# Design review: a minibinder against a dehydratase small subunit

## The starting design and its site

The starting design was a 73-residue minibinder whose second and third helices lay against a mostly helical patch of its target, the small subunit of 3-isopropylmalate/(R)-2-methylmalate dehydratase from Spirochaetales. All structures and all verdicts on binding were computed, not measured.

Target sequence: MKTFGGAVLFLDRSDINTDEIIAAEYLAELPKQELTSHLFENLKVDGFNPKSDVAGKKVIITKENFGCGSEREHASWALEANGINTVVAPTFAKAFRKDMFANDLMAIEIDRKSLADMFRTFADKDTECKVVLNDDGTAKVKLIAGSLSKSYQFNVDDAEKALFNK

Starting binder: GPEEVREILAMLLAKGYTLEQLQQMLGDAKAEFIRLRDKAAEDGNESPEQEREIDEAFDRLQALAAAVAEVAQ

Folding the sequences together gives this model.
Amino acid sequence: MKTFGGAVLFLDRSDINTDEIIAAEYLAELPKQELTSHLFENLKVDGFNPKSDVAGKKVIITKENFGCGSEREHASWALEANGINTVVAPTFAKAFRKDMFANDLMAIEIDRKSLADMFRTFADKDTECKVVLNDDGTAKVKLIAGSLSKSYQFNVDDAEKALFNK
Amino acid sequence: GPEEVREILAMLLAKGYTLEQLQQMLGDAKAEFIRLRDKAAEDGNESPEQEREIDEAFDRLQALAAAVAEVAQ
């Protein structure tokens, strides 16, 4: 059974493309298992060090159009291989969202007001994320940093509910 | 597309598959989608025929996921 949630990596950038997730040069030369150490090597975000900041993180919270650019299924593999189970963003590149679904990665579309609040409230804190699917079909992202806790609603379609039961 | 997914889902539910059967079919559909995506990447280009094949595979994948969710509740 796949679980969703965990320690949060905030990436304050829109248009993170598939080559920034995993450089294209690795796709022809490395088996999937060897992609783990190369995640986000070329991603430039203020204060972000891919060698130290990815370790132990399960959830990415980021900005617009995650997974844009050339569509390579291996970027979803690289995320999954590093233990990432969930990405929260206001929008995703359509084809990459399909690749995420096929690799059992939860793509959570969150409204822009909620996303801004997440960054403002939690981005400078050690944050945990819980993804909750309620019995009535509603869903939320709960972010926790010490005694501070906030919840943000999102929609889950019927196909995405299957990810919780796998 | 959404109409195709609804049609496939309705057929799957009418057949009365068990949860275990649907989960196996879902796994197979994921593997097929991945295979088609990898083949298109290897060829360096998606032809209109490959794109349609990939879209159809994804429609089936979505319908199976929805069927699993329906039967699992």
């Amino acid at each position: 059974m796949k679980t969703f949630g965990g320690a949060v990596l905030f990436l304050d950038r829109s248009d993170i493309n598939t080559d920034e997730i995993i450089a294209a040069e690795y796709l022809a030369e490395l088996p999937k298992q060897e992609l783990t150490s190369h995640l986000f090597e070329n991603l430039k975000v203020d204060g972000f060090n891919p060698k130290s900041d990815v370790a132990g993180k399960k959830v990415i919270i980021t900005k617009e159009n995650f997974g844009c650019g050339s569509e390579r299924e291996h970027a979803s593999w690289a995320l999954e291989a590093n233990g990432i189970n969930t990405v929260v963003a206001p929008t995703f590149a359509k084809a990459f969202r399909k690749d995420m679904f096929a690799n059992d990665l939860m793509a959570i579309e969150i409204d822009r007001k909620s996303l801004a609040d997440m960054f403002r409230t939690f981005a400078d804190k050690d944050t945990e994320c819980k993804v909750v699917l309620n019995d009535d079909g509603t869903a939320k992202v709960k972010l926790i940093a010490g005694s501070l806790s906030k919840s943000y609603q999102f929609n889950v379609d019927d196909a995405e509910k299957a990810l919780f039961n796998k | 597309g959404p109409e195709e997914v609804r049609e496939i889902l309705a057929m799957l539910l009418a057949k009365g598959y068990t949860l275990e059967q649907l989960q196996q079919m879902l796994g197979d559909a994921k593997a097929e989608f991945i295979r088609l995506r990898d083949k298109a990447a290897e060829d360096g280009n998606e032809s209109p025929e490959q794109e349609r094949e990939i879209d159809e595979a994804f429609d089936r994948l979505q319908a199976l996921a929805a069927a699993v969710a329906e039967v699992a509740q």

At the center, binder Phe33, Phe58, Leu61 and Ala65 covered a surface formed by target Lys98, Phe101 and Ala102. Salt bridges surrounded them, from binder Lys30 to target Asp104, binder Arg37 to target Glu71 and Asp99, and binder Asp55 to target Lys98. Binder Ile34 and Asp38 faced target Glu73, while Ala66 and Ala69, late in helix 3, rested on target Asp158 and Ala162 respectively.

Each round was built on, and compared with, the best design so far, called the parent.

## Around target Phe101

Round 1 changed alanine 65, which lay against target Phe101, to valine. Adding this edit was predicted to weaken binding, and it was dropped. Valine kept that contact and binder Gln62 joined it, but binder Lys30 traded its salt bridge for a hydrogen bond to the backbone of target Ala102. That trade may have outweighed the added packing.

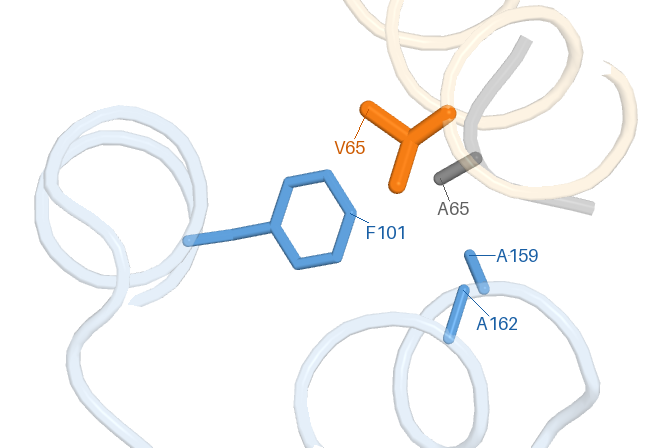
Alanine 65 (gray) to valine (orange), with target Phe101, Ala159 and Ala162 in blue. Here and below, any dashes link polar atoms that lie close in one sampled model; the text follows the consensus of the predictions, so the two can differ.

Round 2 paired alanine 65 to valine with isoleucine 34 to histidine, replacing a helix 2 residue that leaned on target Glu73. The predicted change in binding was a large increase, and both edits entered the parent. His34 hydrogen-bonded to Glu73, Val65 reached target Ala162 and Leu163 as well as Phe101, and binder Gln62 again met Phe101. Since valine alone had hurt, giving the glutamate a polar partner probably made the difference, either by itself or by helping the valine settle.

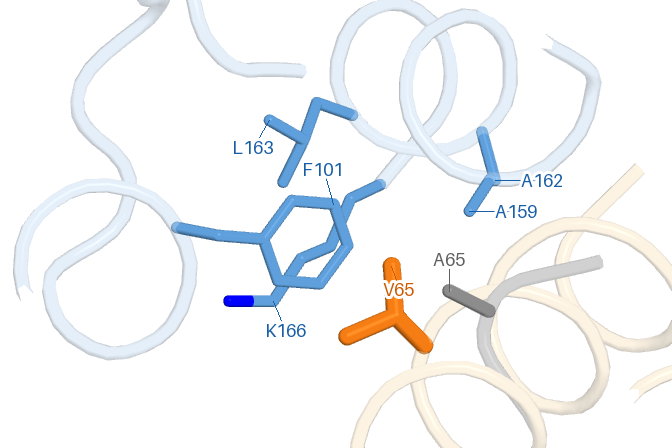
Alanine 65 to valine, among target Phe101, Ala162 and Leu163.

Round 3 changed leucine 61, which covered target Phe101 and Ala102 from helix 3, to methionine. Against the target, this form was predicted to perform far worse than the parent. Methionine retained only the Ala102 contact, suggesting that branched leucine fitted against the aromatic ring better than a flexible, unbranched chain.

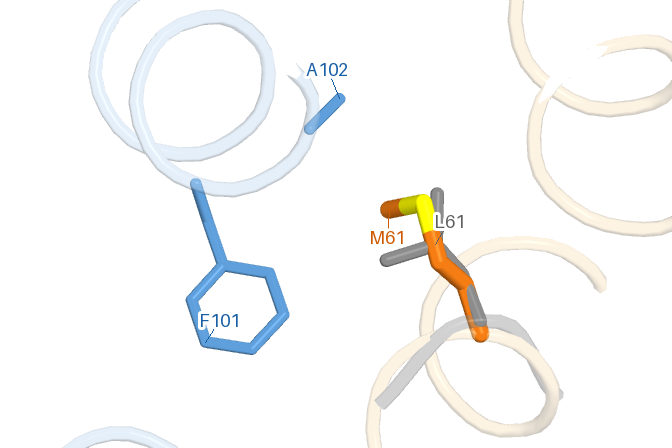
Leucine 61 to methionine, beside target Phe101 and Ala102.

Round 4 changed phenylalanine 58, seated against target Lys98 and Phe101, to methionine. With this edit, the modelled complex seemed far more loosely bound, and the parent stood. The variant could not be placed reliably, but the lost ring had probably supplied a broad, rigid surface for both target side chains.

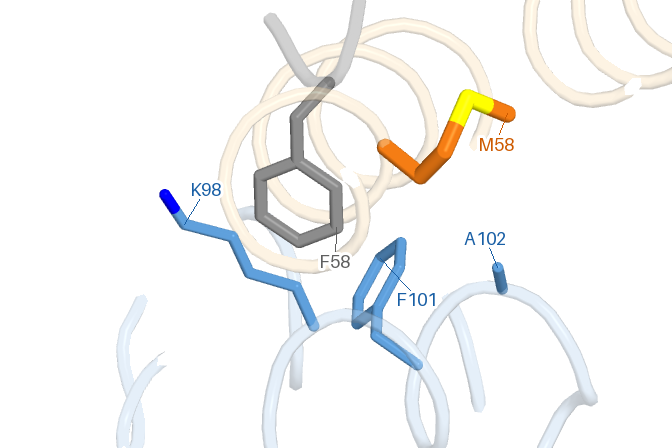
Phenylalanine 58 to methionine, overlaid on the parent's pose near target Lys98 and Phe101.

## The charged rim and neighboring positions

Round 5 changed aspartate 38 to alanine and asparagine 45 to glycine. The aspartate sat near the like charge of target Glu73, while the asparagine, in a loop, had no consistent target contact. This pair was predicted to help binding and was carried forward. Ala38 only grazed Glu73, and Gly45 made no lasting contact. Relief of repulsion was a plausible cause, though the loop edit may also have contributed.

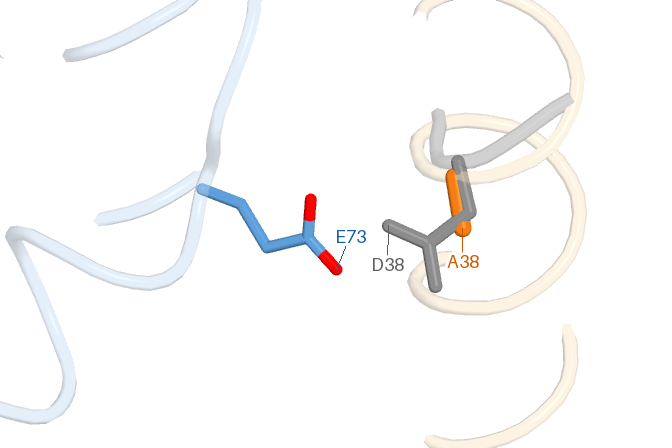
Aspartate 38 to alanine, facing target Glu73.

Round 6 changed phenylalanine 58 to leucine and alanine 66 to glutamine. The ring lay on target Lys98 and Phe101, and the alanine now just brushed target Ala162. Adding these edits was expected to make binding much weaker, so neither was kept. No dependable structure emerged. Losing the ring would fit round 4, but the glutamine's share was unknown.

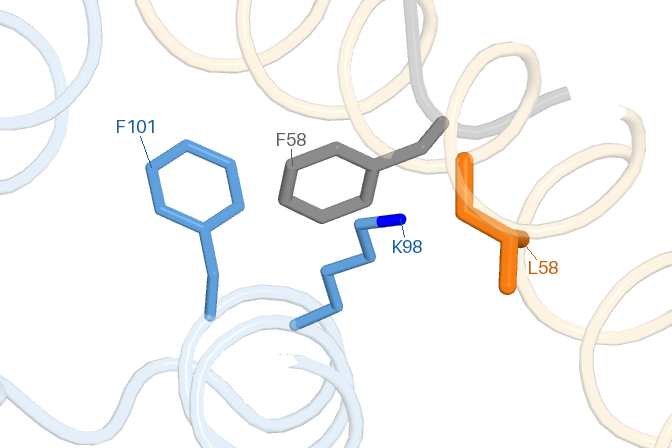
Phenylalanine 58 to leucine, overlaid on the parent's pose beside target Lys98 and Phe101.

Round 7 changed lysine 30 to aspartate and alanine 41 to histidine, both in helix 2. The lysine paired with target Asp104 near target Lys166, and the alanine skimmed target Glu71. The computed result was a steep decrease in binding, with no trustworthy placement. Turning a salt bridge into two facing acids may have been costly, although that edit was not tested alone.

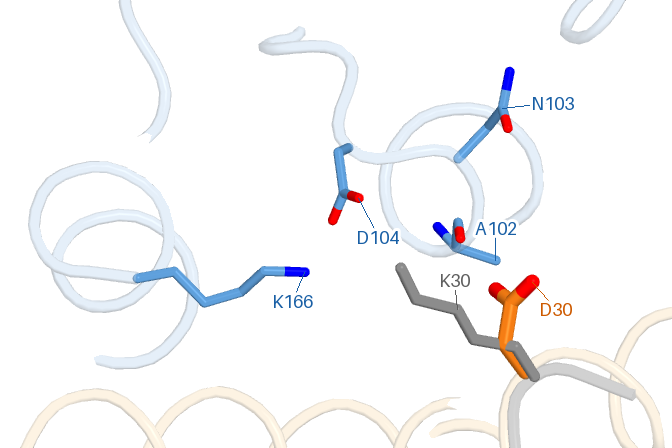
Lysine 30 to aspartate, overlaid on the parent's pose near target Asp104 and Lys166.

Round 8 changed leucine 26 to tryptophan and alanine 38 to arginine, helix 2 residues that lightly touched target Lys166 and Glu73 respectively. This form performed worse than the parent in the prediction. Trp26 lay against Lys166 and Arg38 formed a salt bridge with Glu73, but binder His34 came off target Trp77 and binder Val65 off Lys166. The bulkier side chains may have bought their contacts by disturbing the existing fit.

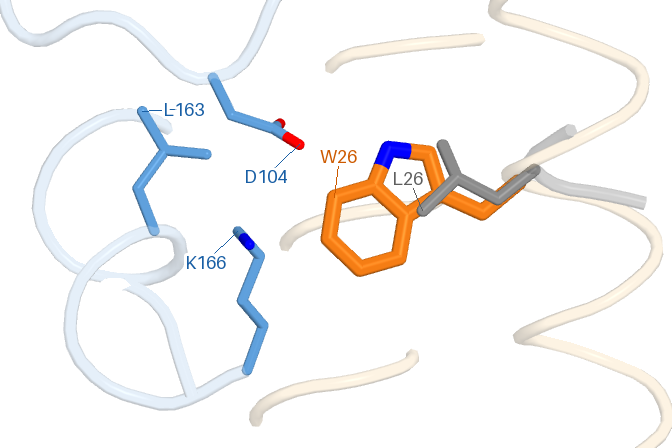
Leucine 26 to tryptophan, with target Asp104, Leu163 and Lys166.

## Along helix 3 and the loop before it

Round 9 changed arginine 60, which had no regular contact with the target, to lysine. With this edit, the modelled complex seemed about as tightly bound, and the parent was retained. Lysine also stayed clear of the target and preserved the charge, which probably explained the indifference.

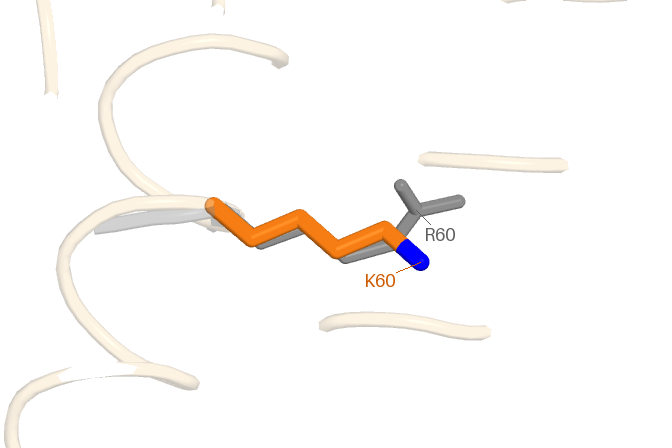
Arginine 60 to lysine, with no target residue near enough to draw.

Round 10 changed alanine 66, still in marginal contact with target Ala162, to isoleucine. This edit was predicted to help binding and joined the parent. Isoleucine spread across target Asp158, Ala159 and Ala162, apparently filling space that a methyl group could not. That seemed to outweigh the packing lost between binder His34, Val65 and Ala69 and target Trp77, Lys166 and Asn165 respectively.

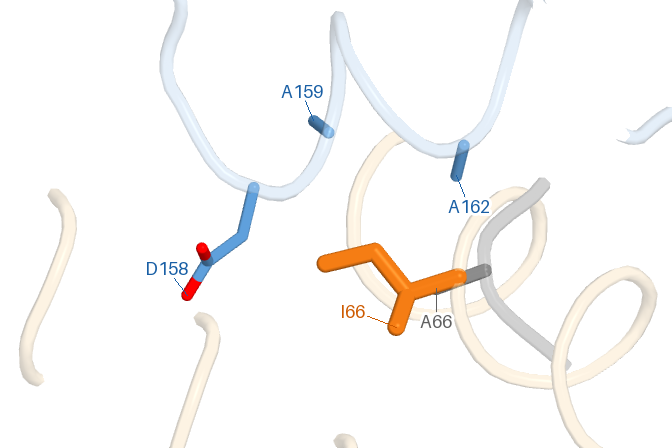
Alanine 66 to isoleucine, beside target Asp158, Ala159 and Ala162.

Round 11 changed glycine 45, by now grazing target Glu71, to arginine, and phenylalanine 58, on target Lys98 and Phe101, to isoleucine. Adding the pair was predicted to weaken binding greatly, and it was discarded. The binder's position was unresolved. Removal of the ring was again a likely cause, though the loop may also have needed glycine's flexibility.

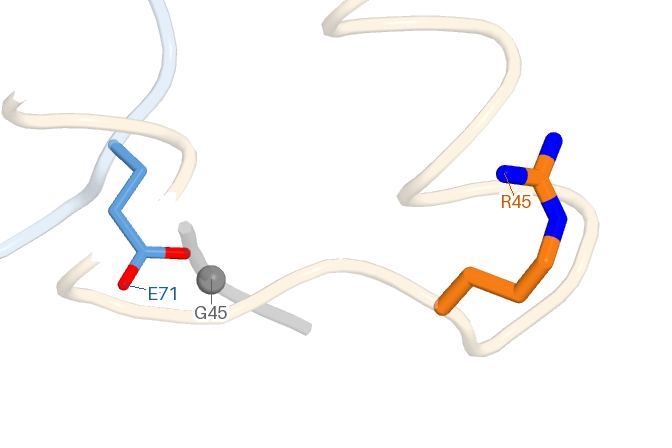
Glycine 45 to arginine, overlaid on the parent's pose near target Glu71.

Round 12 changed arginine 37 to glycine and valine 65 to aspartate. The arginine hydrogen-bonded to the backbone of target Glu71 and paired with target Asp99, while the valine sat on target Phe101 and Ala162. Predicted binding fell sharply, and no reliable arrangement was found. Either edit could have sufficed, since one removed a polar anchor and the other put a charge on a nonpolar patch.

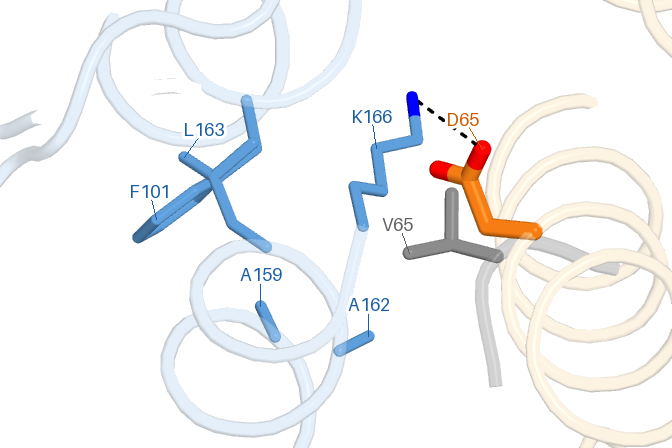
Valine 65 to aspartate, among target Phe101, Ala162 and Leu163.

Round 13 changed glutamate 46 to lysine in the loop and glutamate 51 to isoleucine in helix 3. The former brushed target Glu71 and Ala95, the latter target Lys94. This form was computed to perform far worse than the parent and had no settled position. Such faint contacts did not explain the loss, though removing acids near target Lys94 and Lys98 may have reduced longer-range attraction.

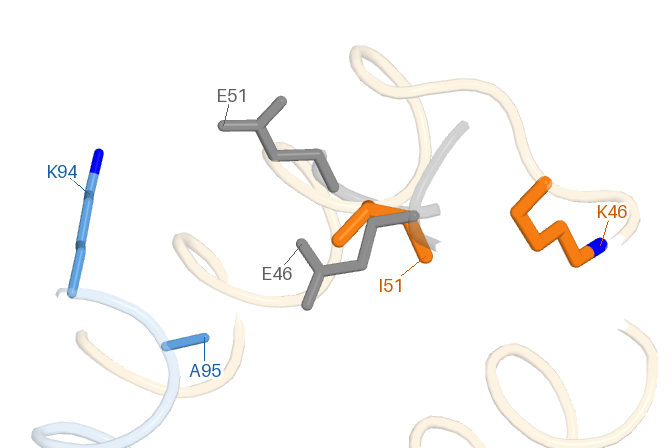
Glutamate 46 to lysine and glutamate 51 to isoleucine, overlaid on the parent's pose near target Lys94 and Ala95.

## Around target Ala102

Round 14 changed lysine 30, the partner of target Asp104, to tyrosine, and glycine 44, a loop residue without stable target contact, to asparagine. With these edits, the modelled complex seemed much more loosely bound. Tyr30 lay on target Ala102 and hydrogen-bonded to Asp104 and Lys166, Asn44 found no partner, and binder Phe33 lost contact with target Asp99. Neutral hydrogen bonds may have been a poor substitute for the salt bridge, but the loop edit could not be excluded.

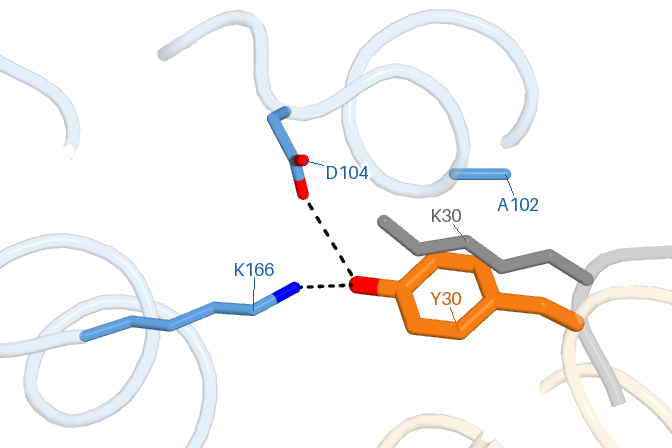
Lysine 30 to tyrosine, with target Ala102, Asp104 and Lys166.

Round 15 changed phenylalanine 33 to lysine and glycine 45 to lysine. The helix 2 ring covered target Lys98, Asp99 and Ala102, and the glycine skimmed target Glu71. This combination was predicted to hurt binding badly and yielded no credible structure. A lysine at 33 would plausibly sacrifice packing while bringing a like charge toward Lys98.

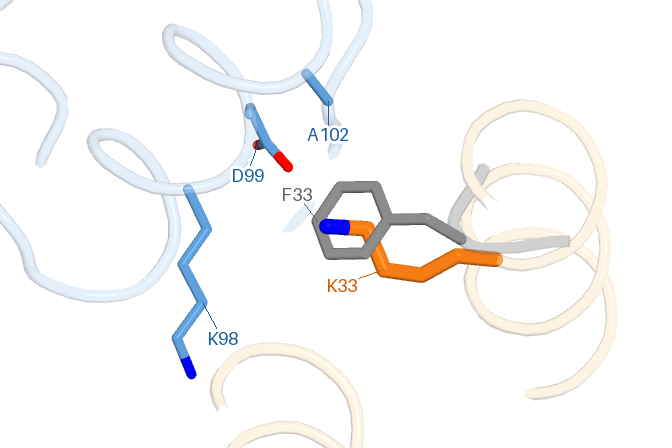
Phenylalanine 33 to lysine, overlaid on the parent's pose near target Lys98, Asp99 and Ala102.

Round 16 changed only phenylalanine 33, on that same patch, to arginine. Adding this edit was expected to make binding far weaker, and placement was again uncertain. A positive side chain here was thus damaging without any loop edit, suggesting that the site needed nonpolar cover despite nearby target Asp99.

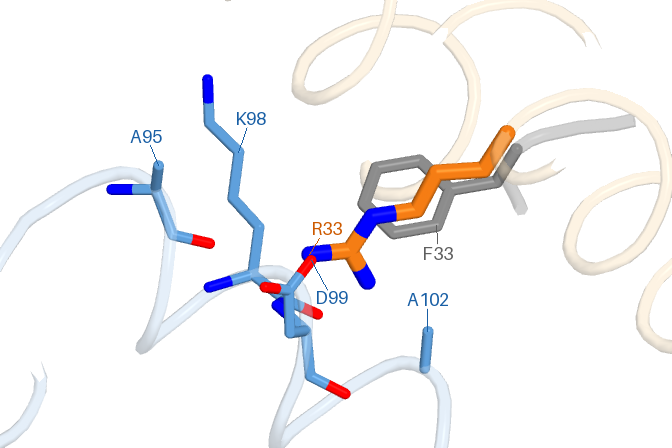
Phenylalanine 33 to arginine, overlaid on the parent's pose near target Ala95, Lys98, Asp99 and Ala102.

Round 17 changed leucine 61, on target Phe101 and Ala102, to tryptophan, and alanine 69, on target Ala162, to tryptophan. The predicted change in binding was a large decrease, and the parent stayed. No convincing complex was obtained, perhaps because one or both indole rings were too large for helix 3 to lie close.

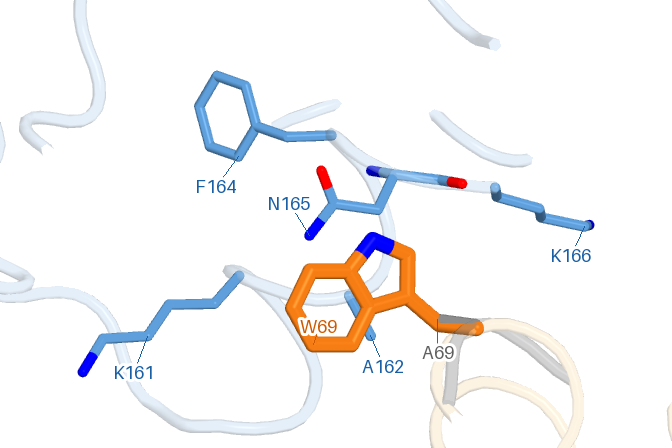
Alanine 69 to tryptophan, overlaid on the parent's pose near target Ala162, Asn165 and Lys166.

## The whole interface

The best design was the one from round 10, predicted to bind far better than the start and modelled with confidence. It carried isoleucine 34 to histidine, aspartate 38 to alanine, asparagine 45 to glycine, alanine 65 to valine and alanine 66 to isoleucine.

Final binder: GPEEVREILAMLLAKGYTLEQLQQMLGDAKAEFHRLRAKAAEDGGESPEQEREIDEAFDRLQALVIAVAEVAQ

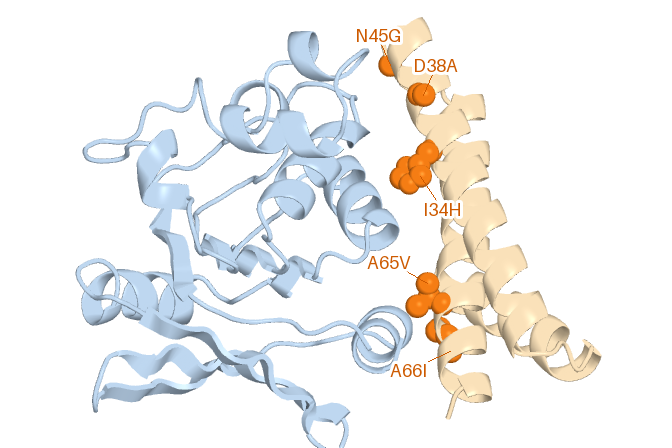
The final complex, with the target pale blue, the binder pale orange and side chains that differ from the start as orange spheres.

The predictions favored a nonpolar center over target Lys98, Phe101 and Ala102, with phenylalanine at binder positions 33 and 58 and leucine at 61. Binder Val65, Ile66 and a small Ala69 extended that surface toward target Ala162. Valine helped only alongside His34, although the histidine's hydrogen bond was not among the final contacts. Around the center, they favored keeping binder Lys30 opposite target Asp104 and binder Arg37 opposite target Glu71 and Asp99. Binder Asp55 also paired with target Lys98 but was never varied. A small neutral residue at 38 did well together with glycine at 45.

On these predictions, the clearest things to avoid were a positive charge at 33 and methionine at 58 or 61. Paired edits argued less specifically against other aliphatic residues at 58, acids at 30 or 65, extra bulk at 26, 38, 61 or 69, and replacing the glutamates at 46 and 51.